# Editing a minibinder against a split barrel stress protein

How do you fit a helical binder onto a surface that mixes exposed aromatic rings, polar strand residues and charged loops? Covering nonpolar surface is generally favorable, but any polar group buried along the way needs a partner to replace the water it loses.

The target here is a general stress protein with an FMN-binding split barrel domain, from Pseudomonadota, and the binder is a 76-residue minibinder.

Target sequence: MPAPQELEAKFWKALKSDRTMMLGLDGVADGHAQPMTGLTDGDGTHGPIWFFTTRDNGLVRAMRESHRAIAHFTAKGHDLFATVHGDLRIEPDRAMVDRLWNPFVAAWFEGGKDDPLLQLIRLDAEHAQIWLDEKSLFAGAKMLMGLGDPKQDYRDKVADVTLS

Starting binder: SEAMEALEKMKRELRRMGRELMQDYDRRAEQGPRGLTPETVAAYARTWRLLQDLMQVVLELEEEVREEEEEEEEGQ

Every structure and outcome below comes from computation, with no affinity measured.

In the starting model, the binder's two helices lie across a helical patch of the target (Phe104, Ala107, Trp108) and the neighboring strands (Thr20, Met22, Gln34, Pro35), with salt bridges to Asp56, Arg61 and Lys76. Each mutant is built on, and compared with, the best design so far, which I call the baseline.

## R15K + Q52N

Binder Arg15, in helix 1, hydrogen-bonds to the backbone of target Ala107 and lies against Trp108 and Glu110. Binder Gln52, in helix 2, touches target Phe104 and Trp108 and hydrogen-bonds to the latter. The R15K + Q52N variant shows greatly reduced predicted binding.

The model finds no reliable way to place this binder, so there are no new contacts to read. Both edits shorten a side chain that meets Trp108, but this mutant cannot separate their effects.

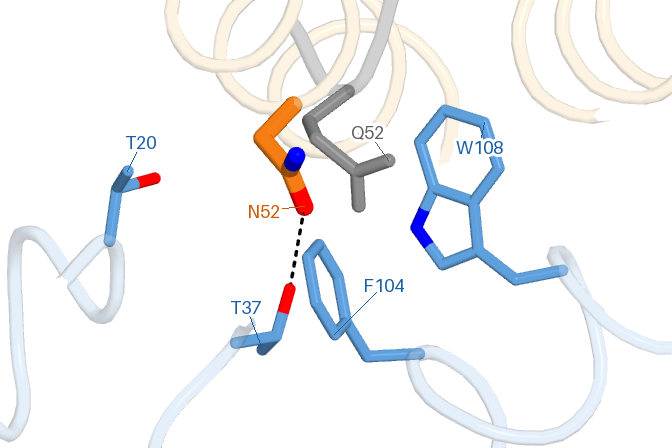
Q52N beside target Thr20, Thr37, Phe104 and Trp108, with the old side chain in gray, the new one in orange and target residues in blue. The close-ups each come from a single predicted structure, whose polar contacts are dashed; a bond that most other predictions lack is treated as absent in the text.

## W48Y + R49V

In helix 2, binder Trp48 rests on target Pro35, and Arg49 on target Thr20. The binder with W48Y + R49V is a stronger predicted hit than the baseline, and both edits are carried forward.

Tyr48 touches target Thr20, Pro35 and Met36 and hydrogen-bonds to both the backbone and side chain of Thr37. Val49 still meets Thr20, though binder Met22 leaves Pro35. A ring tipped with a hydroxyl plausibly suits this partly polar strand, but the credit belongs to the pair.

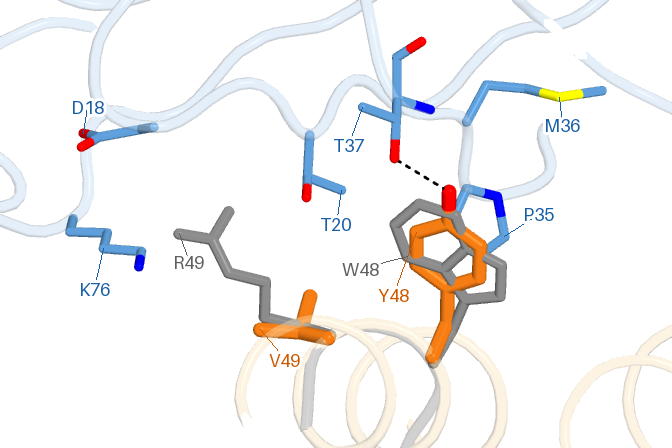
W48Y + R49V with target Thr20, Pro35, Met36 and Thr37.

## Y48F + Q52D

Binder Tyr48 and Gln52 now both hydrogen-bond to target Thr37, and Gln52 also touches Phe104 and Trp108. The sequence containing Y48F + Q52D is predicted to bind more loosely.

Phe48 keeps the ring contacts but cannot make the hydrogen bonds. Asp52 holds Thr37 and Phe104 and gains a salt bridge to target Arg19, yet loses Trp108. The missing hydroxyl, the shorter acidic side chain or both could be responsible.

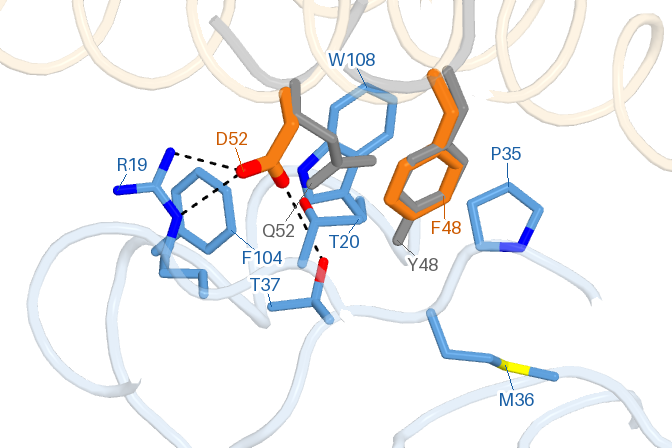
Y48F + Q52D with target Arg19, Pro35, Thr37, Phe104 and Trp108.

## R15K

Binder Arg15 still bonds to the backbone of target Ala107 while touching Trp108 and Glu110. Should the binder carry R15K alone, its predicted affinity falls sharply.

Lys15 retains only Trp108, and neighboring binder Leu14 loses contact with that ring. Positive charge alone seems insufficient: arginine's flat guanidinium offers reach and hydrogen-bond geometry that lysine lacks. This edit could account for the earlier R15K + Q52N result.

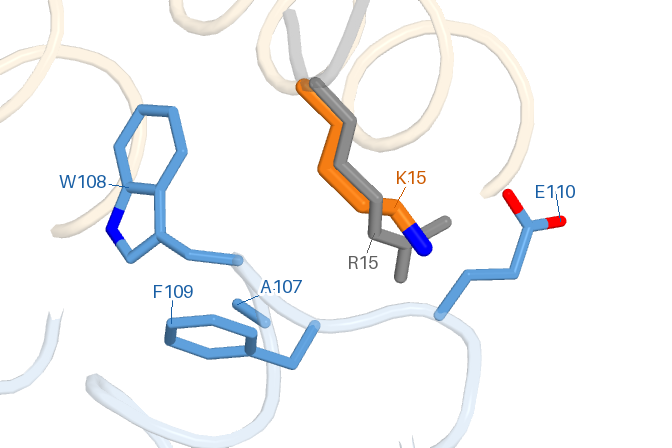
R15K with target Ala107, Trp108, Phe109 and Glu110.

## R19S

Binder Arg19, in helix 1, pairs with target Asp56 in the starting model but has no consistent partner in the baseline. The R19S variant shows essentially unchanged predicted binding and is not kept.

Ser19 has no lasting contact either, so the arginine probably contributes little here.

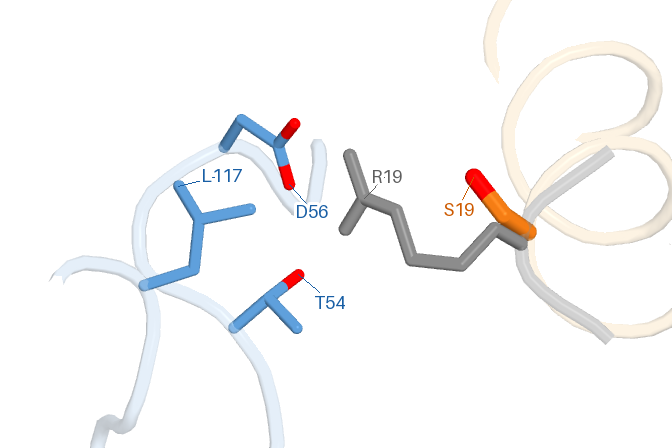
R19S near target Thr54, Asp56 and Leu117.

## A45E

Binder Ala45, in helix 2, sits against target Met22. With A45E the binder is a stronger predicted hit, and it becomes the baseline.

Glu45 touches the same methionine and forms no salt bridge with the target. Elsewhere, binder Arg15, Met22 and Tyr25 gain packing against target Ala107, Pro35 and Ala33, respectively. Helix 1 may be seated better, but the contacts do not explain why glutamate would cause that.

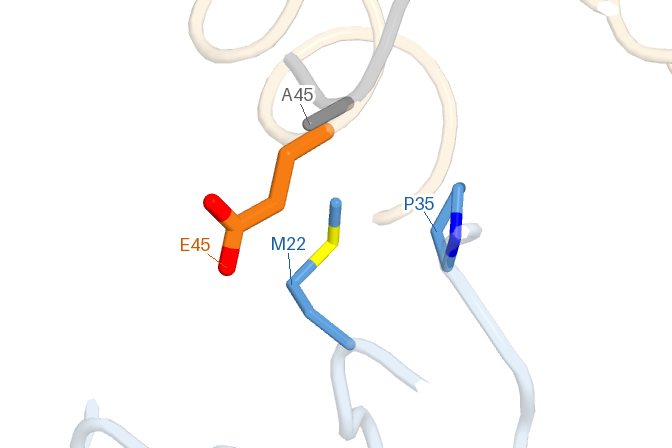
A45E with target Met22 and Pro35.

## M22Q

The binder's own Met22, in helix 1, covers target Gln34 and Pro35. The sequence containing M22Q is expected to bind about as tightly as the baseline, which stays.

Gln22 trades those contacts for hydrogen bonds to target Thr54, Asp56 and Asn57. Polar bonds must pay for the water they displace, which may be why the exchange comes out even.

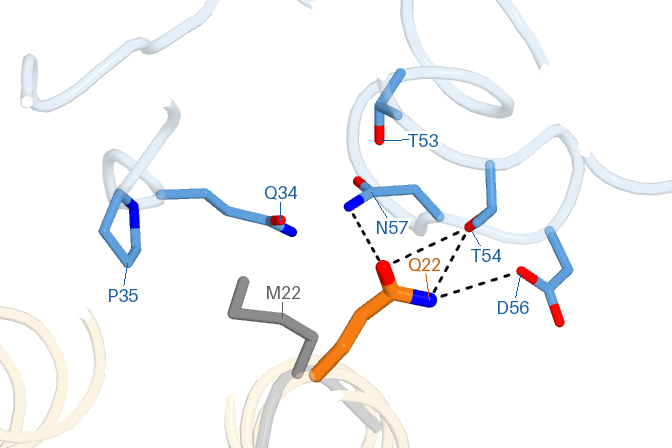
M22Q with target Gln34, Pro35, Thr54, Asp56 and Asn57.

## R15F

Binder Arg15 currently packs against target Ala107, Trp108 and Glu110 and retains its bond to the Ala107 backbone. If the binder carries R15F, its computed affinity drops steeply.

Phe15 reaches Trp108 and Glu110 but has no hydrogen-bond donor in its side chain. Binder Leu14 loses target Trp108, and binder Leu59 loses Ala107. Lysine keeps the charge and phenylalanine offers a flat face, but neither makes the backbone bond, which points to that bond as an anchor.

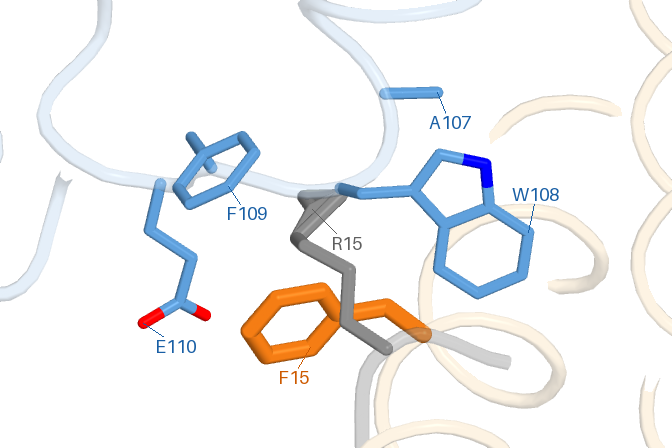
R15F with target Ala107, Trp108 and Glu110.

## L14F + Q52N

Binder Leu14 leans on target Trp108 from helix 1, while Gln52 bonds to Thr37 and touches Phe104 and Trp108. The L14F + Q52N variant shows about the same predicted binding, so neither edit is adopted.

Phe14 stays on Trp108, while Asn52 keeps Thr37 and Phe104 but falls short of the tryptophan. Either both edits are tolerated or their effects cancel.

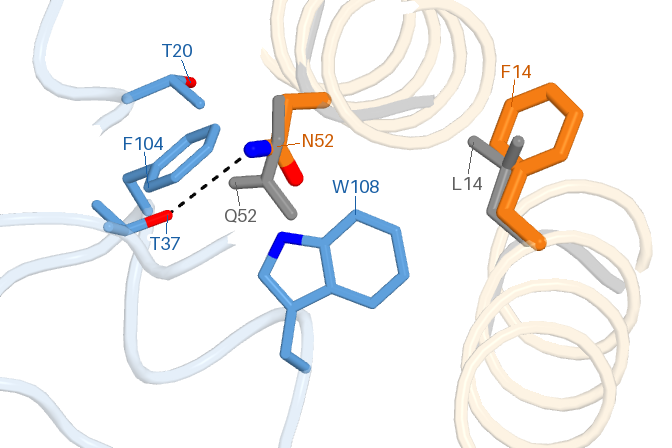
L14F + Q52N with target Thr37, Phe104 and Trp108.

## L36K

Binder Leu36, in the loop between the helices, contacts target His32. The L36K binder is predicted to be a hit comparable to the baseline and is set aside.

Lys36 only grazes His32, and the salt bridge from binder Glu30 to target Arg61 disappears. Neither contact appears decisive.

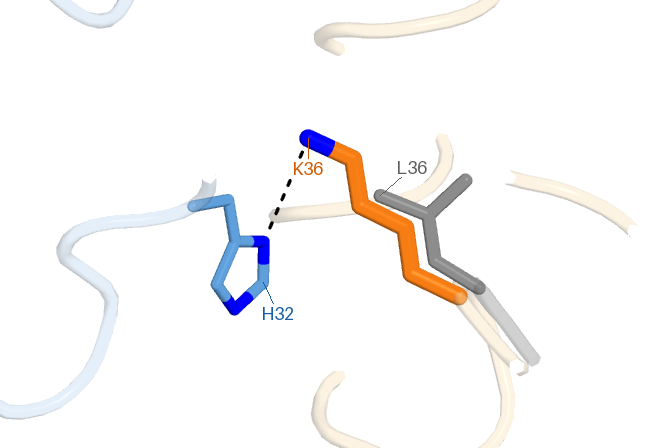
L36K beside target His32.

## Y25L + T40D

Binder Tyr25, in helix 1, touches target Ala33 and Gln34 and hydrogen-bonds to the Ala33 backbone. Thr40, in helix 2, has no regular target contact. The sequence containing Y25L + T40D is modelled to bind more tightly and becomes the baseline.

Leu25 touches only Gln34, and Asp40 makes no persistent contact, so the interface does not explain the gain. Leucine might fit more easily, or aspartate might stabilize the beginning of helix 2, but neither edit is tested alone.

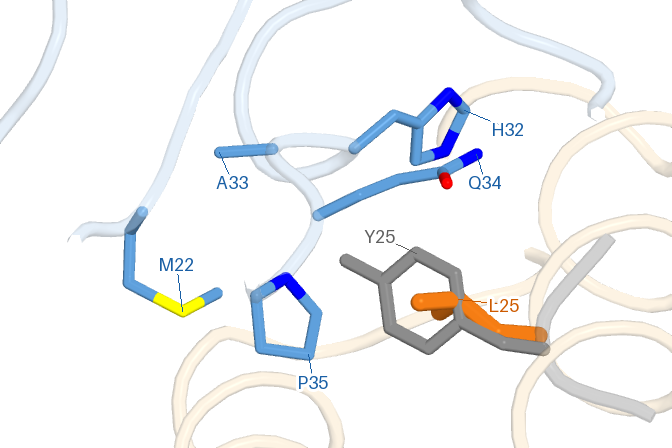
Y25L with target His32, Ala33, Gln34 and Pro35.

## R12K + Q56D

Binder Arg12, in helix 1, just brushes target Glu110, and Gln56, in helix 2, rests on Phe104. Should the binder carry R12K + Q56D, its predicted affinity holds steady, so the baseline stands.

Lys12 has no stable partner. Binder Asp56 keeps Phe104 and adds a salt bridge to target Arg19, perhaps too exposed to water to be worth much.

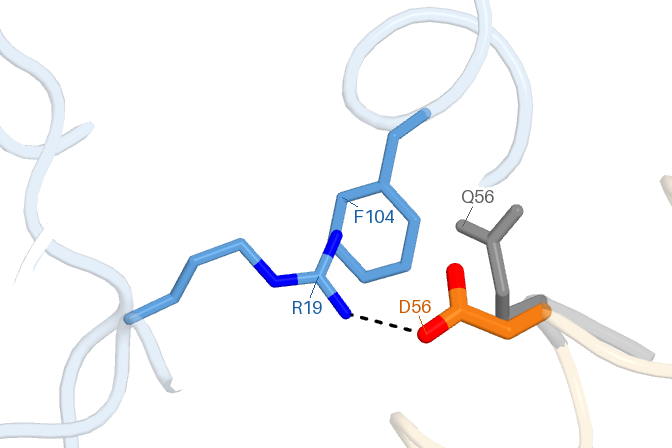
Q56D with target Arg19 and Phe104.

## M55L

Binder Met55, in helix 2, packs against target Ala107 and Trp108. The M55L variant shows much weaker predicted binding.

Leu55 touches both residues plus Phe104, but its binder neighbors suffer: Leu14 loses Trp108, Gln56 loses Phe104, and Leu59 shifts from Ala107 to Pro103. Branched leucine probably cannot fit where slender, flexible methionine does without displacing the surrounding packing.

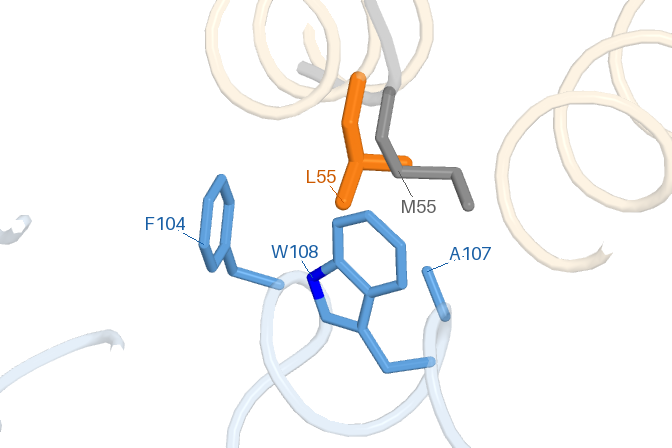
M55L with target Phe104, Ala107 and Trp108.

## Y48S + Q52Y

Binder Tyr48 spans target Thr20, Pro35 and Met36 and bonds to Thr37. Gln52 bonds to Thr37 and Trp108 while touching both Phe104 and Trp108. With Y48S + Q52Y, the binder is a far weaker predicted hit.

Ser48 reaches only Pro35. Tyr52 packs against Thr20, Phe104 and Trp108, but neither position hydrogen-bonds to the target. Moving the ring one helical turn apparently cannot replace the Thr37 network, though the two edits' shares are unknown.

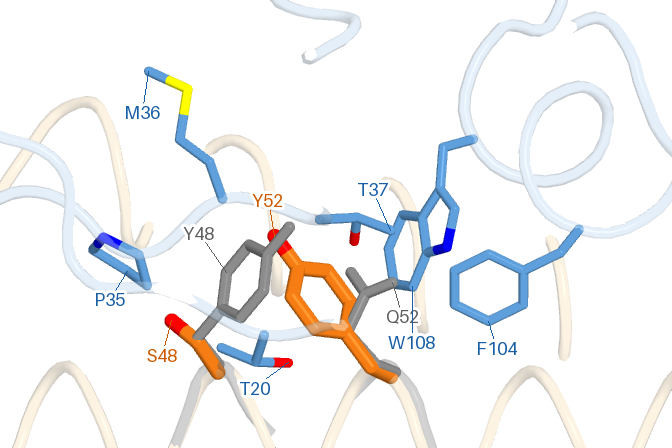
Y48S + Q52Y with target Thr20, Pro35, Thr37, Phe104 and Trp108.

## Q56K

Binder Gln56 lies against target Phe104. The sequence containing Q56K is predicted to bind with much the same tightness and is not retained.

Lys56 preserves that contact. Since glutamine, lysine and aspartate (alongside R12K) all fare similarly, charge seems to matter little at this position.

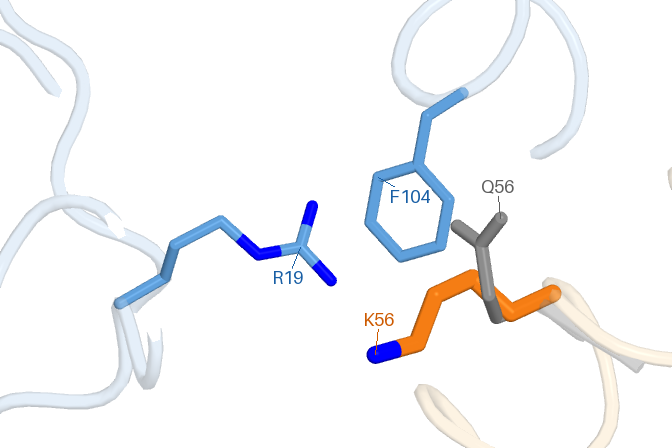
Q56K with target Arg19 and Phe104.

## D26F + V49L

Binder Asp26, in helix 1, hydrogen-bonds to target Gln34 and the Gly58 backbone, while Val49 touches Thr20. If the binder carries D26F + V49L, its expected affinity falls.

Phe26 replaces those bonds with packing on target Gln34, Gly58 and Leu59, and Leu49 stays on Thr20. Binder Gln52, Asp53 and Gln56 also lose their links to target Thr37, Lys76 and Phe104, respectively. Removing a polar anchor or crowding helix 2 could each explain the decline.

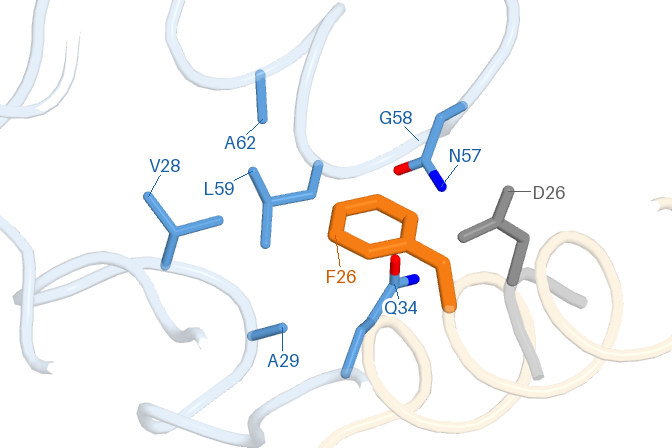
D26F with target Gln34, Asn57, Gly58 and Leu59.

## What this target wants from a binder

The best design carries Y25L + T40D + A45E + W48Y + R49V. Its modelled interface is confident, and its predicted binding is far better than that of the starting design.

Final binder: SEAMEALEKMKRELRRMGRELMQDLDRRAEQGPRGLTPEDVAAYERTYVLLQDLMQVVLELEEEVREEEEEEEEGQ

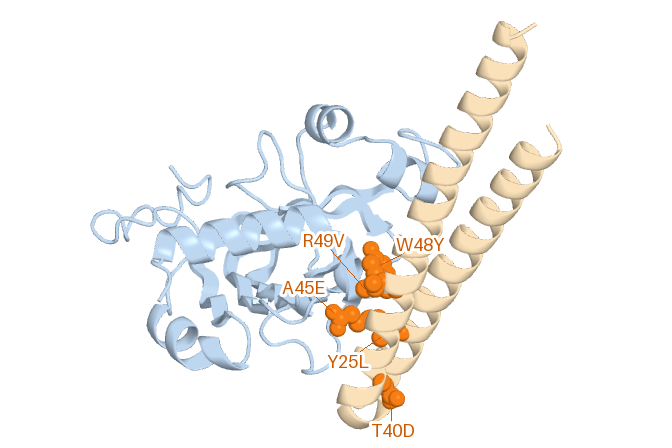
The final complex, with the target in pale blue, the binder in pale orange and side chains that differ from the start as orange spheres.

Around target Ala107 and Trp108, the predictions favor arginine at binder position 15 to bond to the backbone, unbranched methionine at 55, and a hydrophobic residue at 14. Lysine or phenylalanine at 15 and leucine at 55 are the edits to avoid, and each pulls Leu14 off the tryptophan.

On the strands, they favor tyrosine at binder position 48, with its ring on target Pro35 and its hydroxyl at Thr37, supported by a side-chain amide at 52. Val49 and Asp26 are worth keeping, as are Leu25 and Asp40, although the evidence for these comes from paired edits. Glu45 helps on its own, for reasons that remain unclear.

Binder positions 12, 19, 22, 36 and 56 tolerate the replacements tried. Extra salt bridges to target Arg19 bring no net predicted gain, so the models favor preserving the fit around Trp108 and the hydrogen bonds to Thr37 over simply adding contacts.